# Mutating a minibinder against PhoP

The target is the alkaline phosphatase synthesis transcriptional regulatory protein PhoP from Pirellulaceae.

Target sequence: MPSSRRILIVEDDEAIRFATVLRLRQQGYQTFTASDGEAGLKAALTLRPDMILMDIRMPKLDGLAALRELKGNPETLHIPVVIVSASPGDQSNALDSGAEYFVRKPYSHELLTQVLASAFAAPTLGR

Starting binder: SAASLANMTPEEKAEFAELLKIAKEELEEMKRELEENGSEVLAEQTREFEATYNKYVKLYREIQ

Predicted complex (target, then binder):
Amino acid sequence: MPSSRRILIVEDDEAIRFATVLRLRQQGYQTFTASDGEAGLKAALTLRPDMILMDIRMPKLDGLAALRELKGNPETLHIPVVIVSASPGDQSNALDSGAEYFVRKPYSHELLTQVLASAFAAPTLGR
Amino acid sequence: SAASLANMTPEEKAEFAELLKIAKEELEEMKRELEENGSEVLAEQTREFEATYNKYVKLYREIQ
């Protein structure tokens, strides 16, 4: 039985979150959402998604802080994280903190599709 | 905001209408998934998506 890949979307902007859900579901993904970093961490533990797509600029717990917590927790460190940001200056911090990919906003549907496919295909290193 | 939407071109309005049609179809699928696998996390996310959908339908009607 084929199973959909499960993506957790962590995004505080309602319109962006809504549009992202639509785009990913149309591509055959199952989606879940969280509106801030704290909710994202809780959802990651509860849902055990196959991938997390996470914005950096969020209230309360920002995306870099959430990324560090995900990668520091044995129960979630294996989940690939794609960081999304309007600021290209965030790229090195995101990748150094363990993000598998960094995507600059605004991004095309085609770019996001390619990034997600690459992130799912990347071998998991046992390090 | 409604003010930003008031200046939409006819082409942009048509694109927004198509987005809402797709969103309605996806909301119905999310509700079917919830019926089959009723987690509280999925239920809350479905309620949020429906509320946003209803808000945007109302905005679309206001700019006609």

All structures and binding outcomes here are computed predictions; none has been measured.

## Glu26His and Val57Thr

What do these binder mutations do to affinity? They are predicted to lower it. In helix 2, Glu26 salt-bridges to target Arg25 and contacts Leu22 and Gln26; histidine instead hydrogen-bonds to Arg25 and packs against Val21. Binder Glu29 gains Arg25, but Met30 and Glu33 lose it, and Glu48 approaches the target's like-charged Glu14, possibly at a cost. Position 57 makes no lasting contact. The starting design remains the parent sequence.

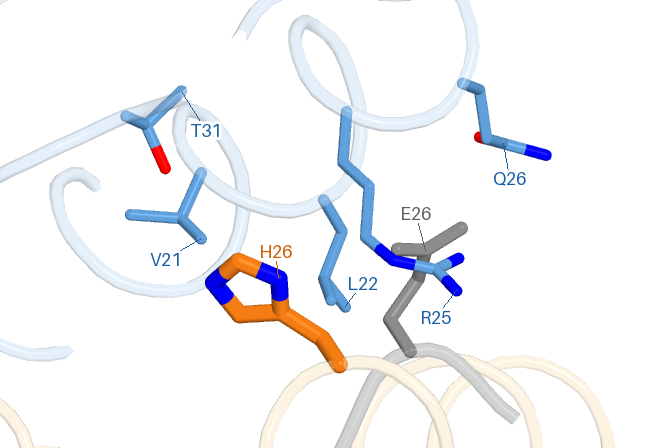
Glu26His near target Val21, Arg25 and Gln26, with the old side chain gray, the new orange and target residues blue. Throughout, dashed lines are the polar contacts of just the one model drawn; the discussion ignores those that don't recur across predictions.

## Ala23Arg and Gln45Met

Would this variant lose its grip? Yes, its predicted grip loosens sharply, leaving no reliable placement. Arginine may crowd the spot where Ala23 meets target Phe18 and Leu22. In helix 3, methionine cannot reproduce Gln45's hydrogen bond to the target's Thr33 backbone.

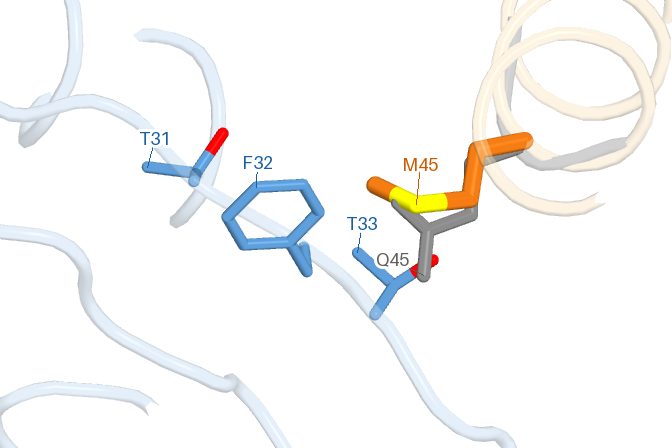
Gln45Met overlaid on the parent's pose, beside target Phe32 and Thr33.

## Ile22Leu, Val41Ile, Gln45Arg and Lys55Ile

Does this variant bind more or less avidly than the parent sequence? Far less avidly, the prediction says, with no dependable pose. Ile22 and Val41, which rest on target Gln26 and Leu47, change conservatively. Lengthening Gln45 into arginine and removing Lys55's salt bridge to target Glu14 seem likelier causes.

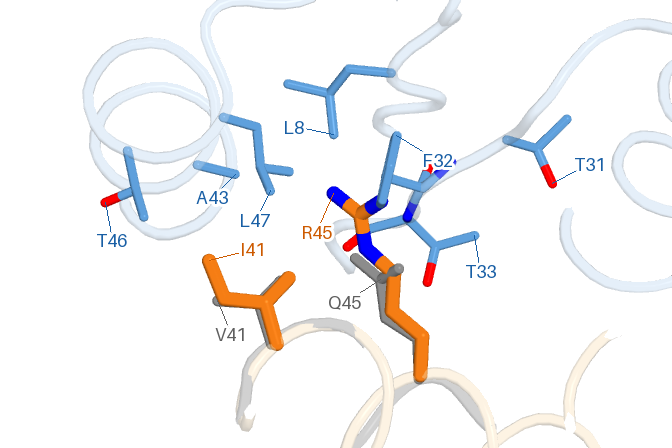
Gln45Arg and Val41Ile overlaid on the parent's pose, near target Phe32, Thr33 and Leu47.

## Glu26Arg and Met30Leu

Does this pair improve or worsen binding? It greatly worsens predicted binding, and the binder's position becomes uncertain. Both original residues contact target Arg25, so arginine at 26 plausibly turns attraction into repulsion.

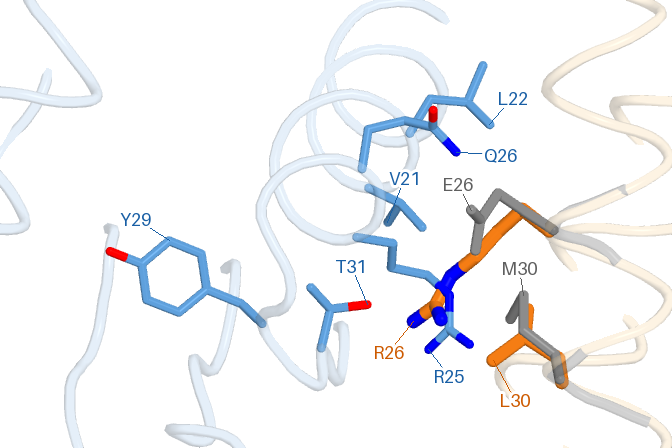
Glu26Arg and Met30Leu overlaid on the parent's pose, around target Arg25.

## Glu26Leu, Leu42Ile, Phe49Leu and Tyr56Phe

With only these differences, would binding stay the same? No, it is expected to decrease. Target Arg25 loses its salt bridges to binder positions 26 and 33. Leu49 keeps target Phe18 but, smaller than phenylalanine, misses Val21. Position 42 still just grazes target Phe32, and Phe56 adds packing on Glu14. The lost contacts may outweigh the gains.

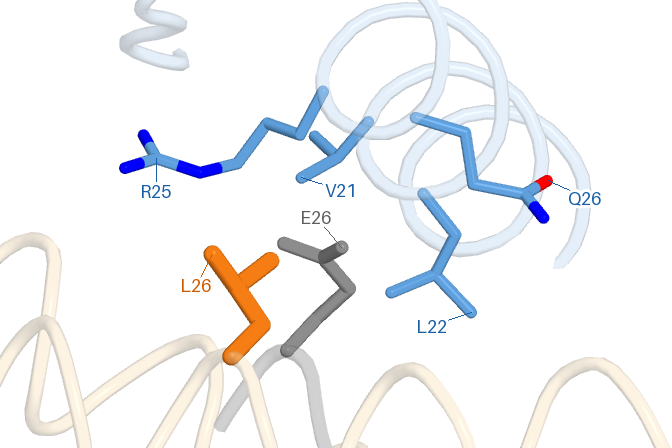
Glu26Leu beside target Leu22, Arg25 and Gln26.

## Glu26Ile and Glu48Arg

What is their effect on predicted binding? Positive. Ile26 gives up polar bonds but packs against target Leu22 and Arg25, whose long side chain offers a nonpolar flank. Position 48 exchanges a salt bridge with target Arg17 for a hydrogen bond to the Thr33 backbone, and binder Gln45 gains another bond to Thr33. Either mutation could be responsible; both enter the parent sequence.

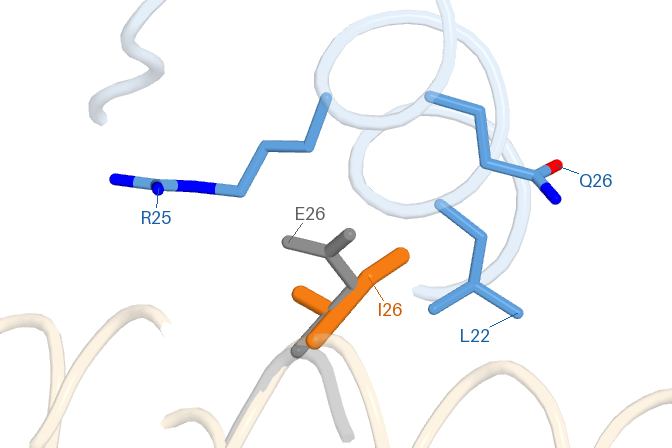
Glu26Ile beside target Leu22, Arg25 and Gln26.

## Ile26Gln and Arg48Glu

What does this step do to affinity? It lowers the computed affinity. Gln26 touches the same target residues as isoleucine but is more polar. Glu48 regains target Arg17, while both recently added hydrogen bonds to Thr33 disappear. The parent sequence keeps Ile26 and Arg48.

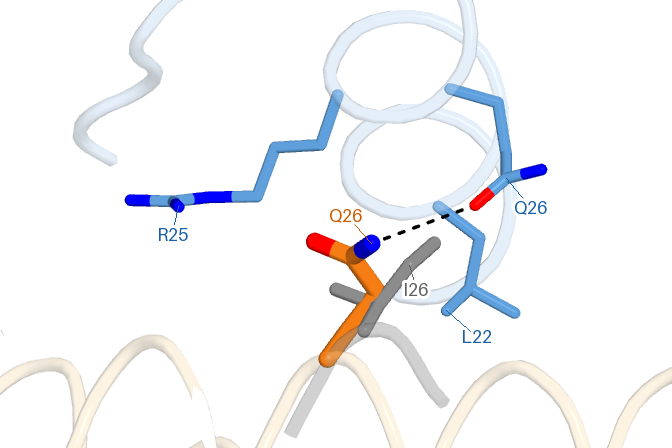
Ile26Gln beside target Leu22 and Arg25.

## Ile26Lys, Gln45Ile, Phe49Tyr and Tyr53His

Would these mutations loosen the grip? Yes, severely in the prediction, which finds no convincing arrangement. Lys26 brings positive charge toward target Arg25, and Ile45 cannot form glutamine's bonds to Thr33. Positions 49 and 53, both against target Phe18, become more polar. Several faults may combine.

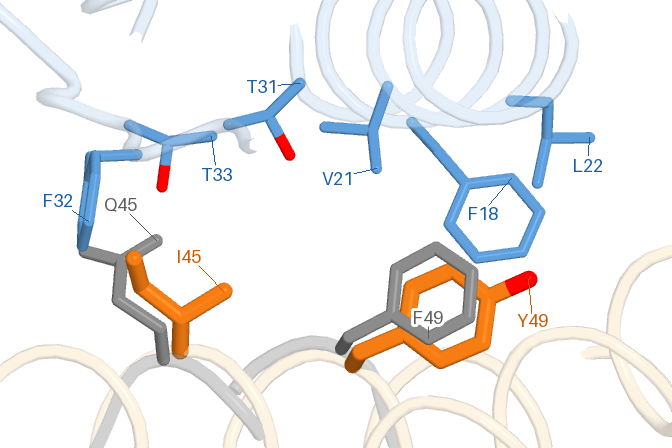
Phe49Tyr and Gln45Ile overlaid on the parent's pose, near target Phe18, Val21 and Thr33.

## Ser1Pro and Phe49Met

Is binding more or less avid? Less avid, as modelled. Ser1 only brushes target Ala15, and proline loses that touch. Met49 retains target Phe18, Val21 and Leu22, so lost partners explain little. A rigid aromatic ring may fill this patch better than a flexible chain.

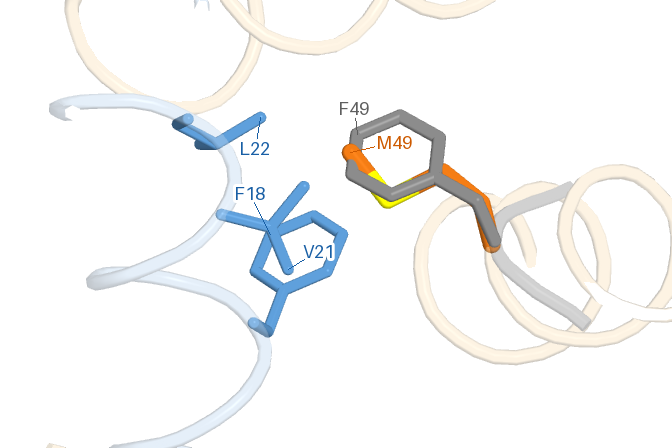
Phe49Met against target Phe18, Val21 and Leu22.

## Gln45Asn, Tyr53Arg, Lys55Pro and Tyr56Asp

Do these improve or worsen binding? Predicted binding worsens drastically, without a credible pose. Asn45 may be too short to reach target Thr33. Two binder tyrosines on target Phe18 become charged residues, with Asp56 also near acidic Glu14. Proline removes Lys55's salt bridge and could distort helix 3.

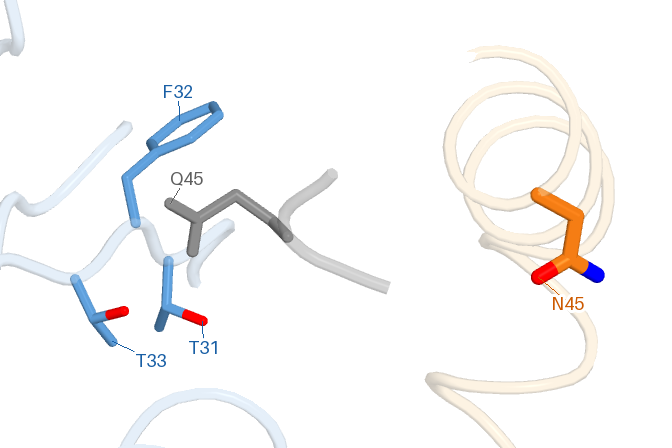
Gln45Asn overlaid on the parent's pose, beside target Phe32 and Thr33.

## Ala23Gly, Glu33Met, Asn37Gln and Thr52Ser

Would binding remain the same? No, it is predicted to fall steeply. Gly23 loses target Phe18, scarcely reaches Leu22 and may destabilize helix 2. Met33 forfeits the salt bridge to target Arg25. Ser52 hydrogen-bonds to target Glu14 while keeping Phe18, and loop position 37 stays uninvolved. Glycine is a plausible but unproven culprit.

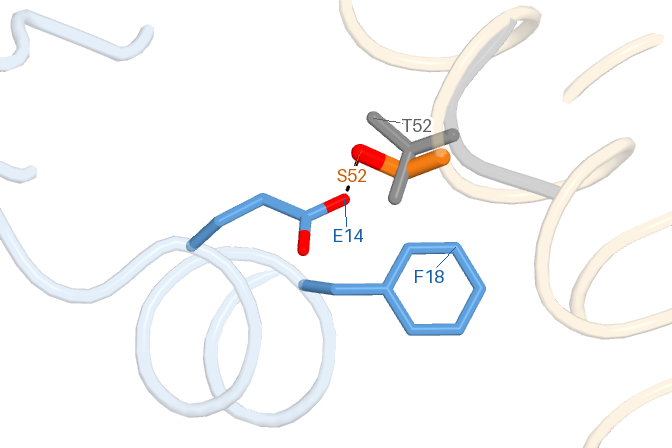
Thr52Ser beside target Glu14 and Phe18.

## Ile26His, Arg48Glu, Thr52Ser and Leu59Ala

What is the effect on modelled binding? Positive. The binder shifts: His26 leaves target Leu22 for Val21 and hydrogen-bonds to Arg25, Glu48 recovers Arg17, and Ser52 adds a hydrogen bond to Glu14. Binder Val41 gains target Ala43 and Thr46, while Glu33 moves from Arg25 to Gln30. Position 59 makes no lasting contact.

The first three mutations each produce a residue seen in a weaker variant, so their value probably depends on context. All four join the parent sequence.

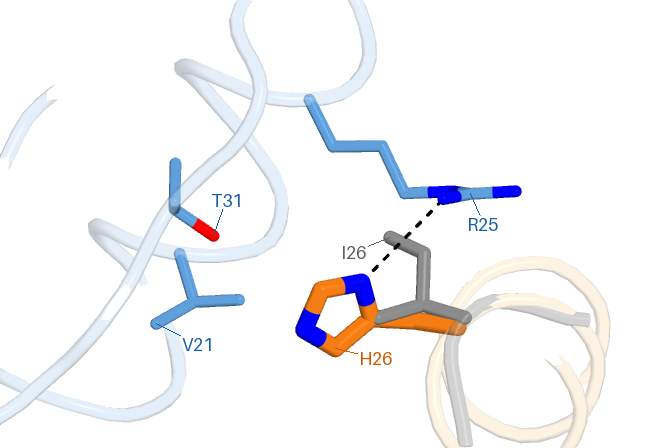
Ile26His near target Val21, Arg25 and Thr31, with the old binder overlaid on the new pose.

## Glu25Met and Phe49Val

What happens to affinity? The predicted affinity drops sharply, and no trustworthy pose emerges. Binder Glu25 hardly meets target Arg25, whereas Phe49 covers Phe18 and Val21. Small, branched valine probably leaves that hydrophobic patch underfilled.

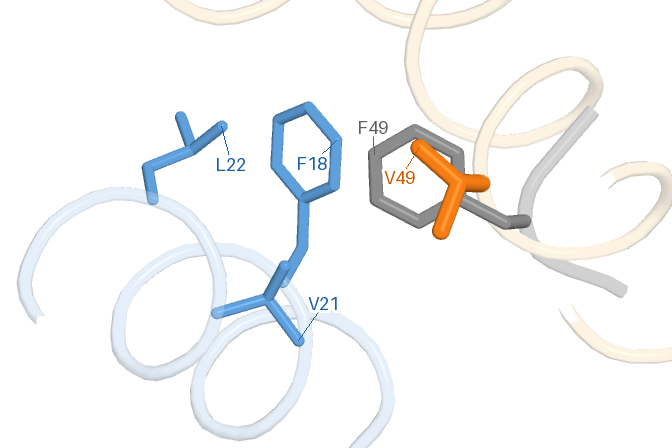
Phe49Val overlaid on the parent's pose, against target Phe18, Val21 and Leu22.

## Met30Leu and Glu33Met

Would this variant lose its grip? No, its predicted grip tightens. Met33 trades a hydrogen bond with target Gln30 for packing on Phe32, which Leu30 now grazes. Binder Glu29 takes over Gln30 and His26 gains target Thr31, though Leu42 and Gln45 each shed a packing contact. Unlike in the earlier Glu33Met step, there is no salt bridge to sacrifice, which may help. Both mutations are carried forward.

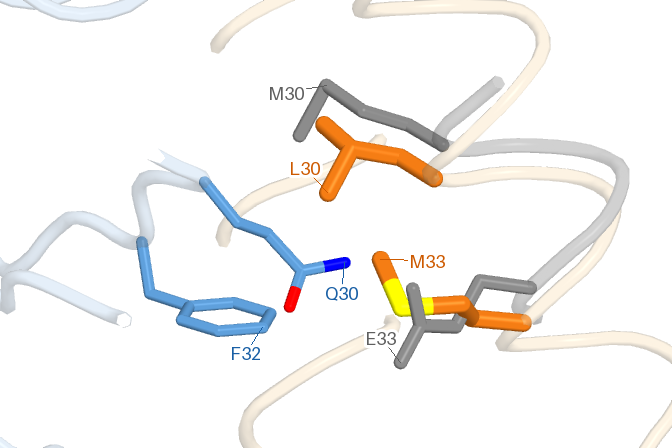
Glu33Met and Met30Leu near target Gln30 and Phe32.

## Ala2Ile and Tyr53His

Does this variant bind more or less avidly? About equally, by prediction. Position 2, in helix 1, has no lasting target contact, and either ring at 53 only skims target Phe18. Both seem peripheral in this pose, and the parent sequence stands.

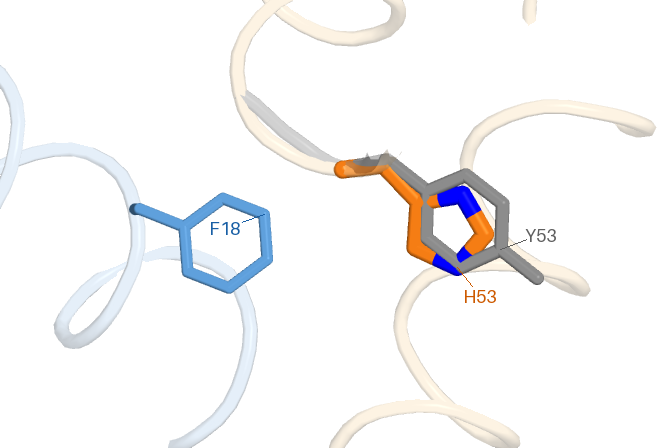
Tyr53His beside target Phe18.

## Ile22Phe, His26Glu, Ser52Met and Tyr56Leu

Does this set improve or worsen binding? It badly worsens predicted binding, leaving the pose unresolved. Met52 and Leu56 lack the hydroxyls that bond to target Glu14. Phe22 adds bulk against target Leu22 and Gln26, and Glu26 removes the ring touching Val21, Arg25 and Thr31. Their separate costs are unknown.

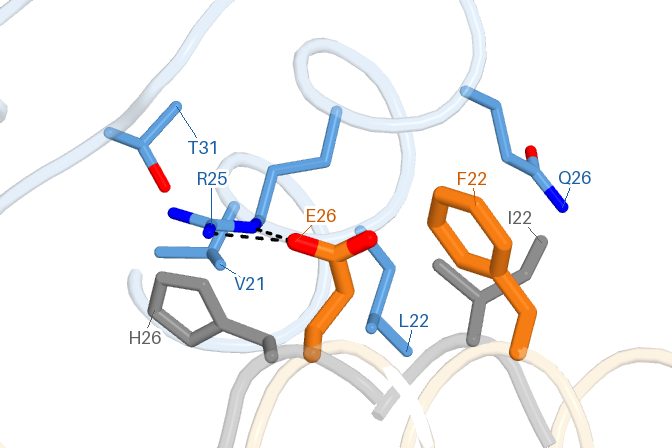
His26Glu and Ile22Phe overlaid on the parent's pose, near target Leu22, Arg25 and Gln26.

## What the target wants

The best design carries Glu26His, Met30Leu, Glu33Met, Thr52Ser and Leu59Ala. It is predicted to bind far better than the start, with a confidently modelled interface.

Final binder: SAASLANMTPEEKAEFAELLKIAKEHLEELKRMLEENGSEVLAEQTREFEASYNKYVKAYREIQ

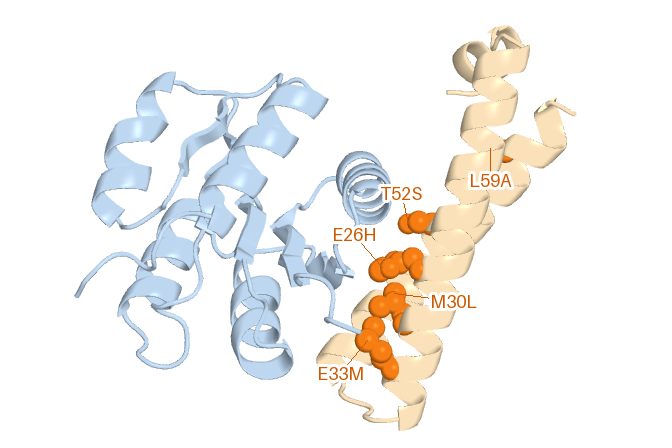
The final complex, target pale blue and binder pale orange, with side chains differing from the start as orange spheres.

The predictions favor nonpolar cover for target Phe18, Val21 and Leu22, supplied by binder Leu19, Ile22, small Ala23 and especially aromatic Phe49. Binder Met33, Val41 and Leu42 extend that cover to target Phe32 and Leu47.

They also favor matched polar partners: binder His26 and Glu29 for target Arg25, Gln45 for the Thr33 backbone, Glu48 for Arg17, and Lys55 plus the hydroxyls of Ser52 and Tyr56 for Glu14.

They disfavor replacing binder Phe49 or Gln45, putting lysine or arginine at 26, glycine or arginine at 23, or proline within helix 3. Because every step combines mutations, each of these preferences remains an inference.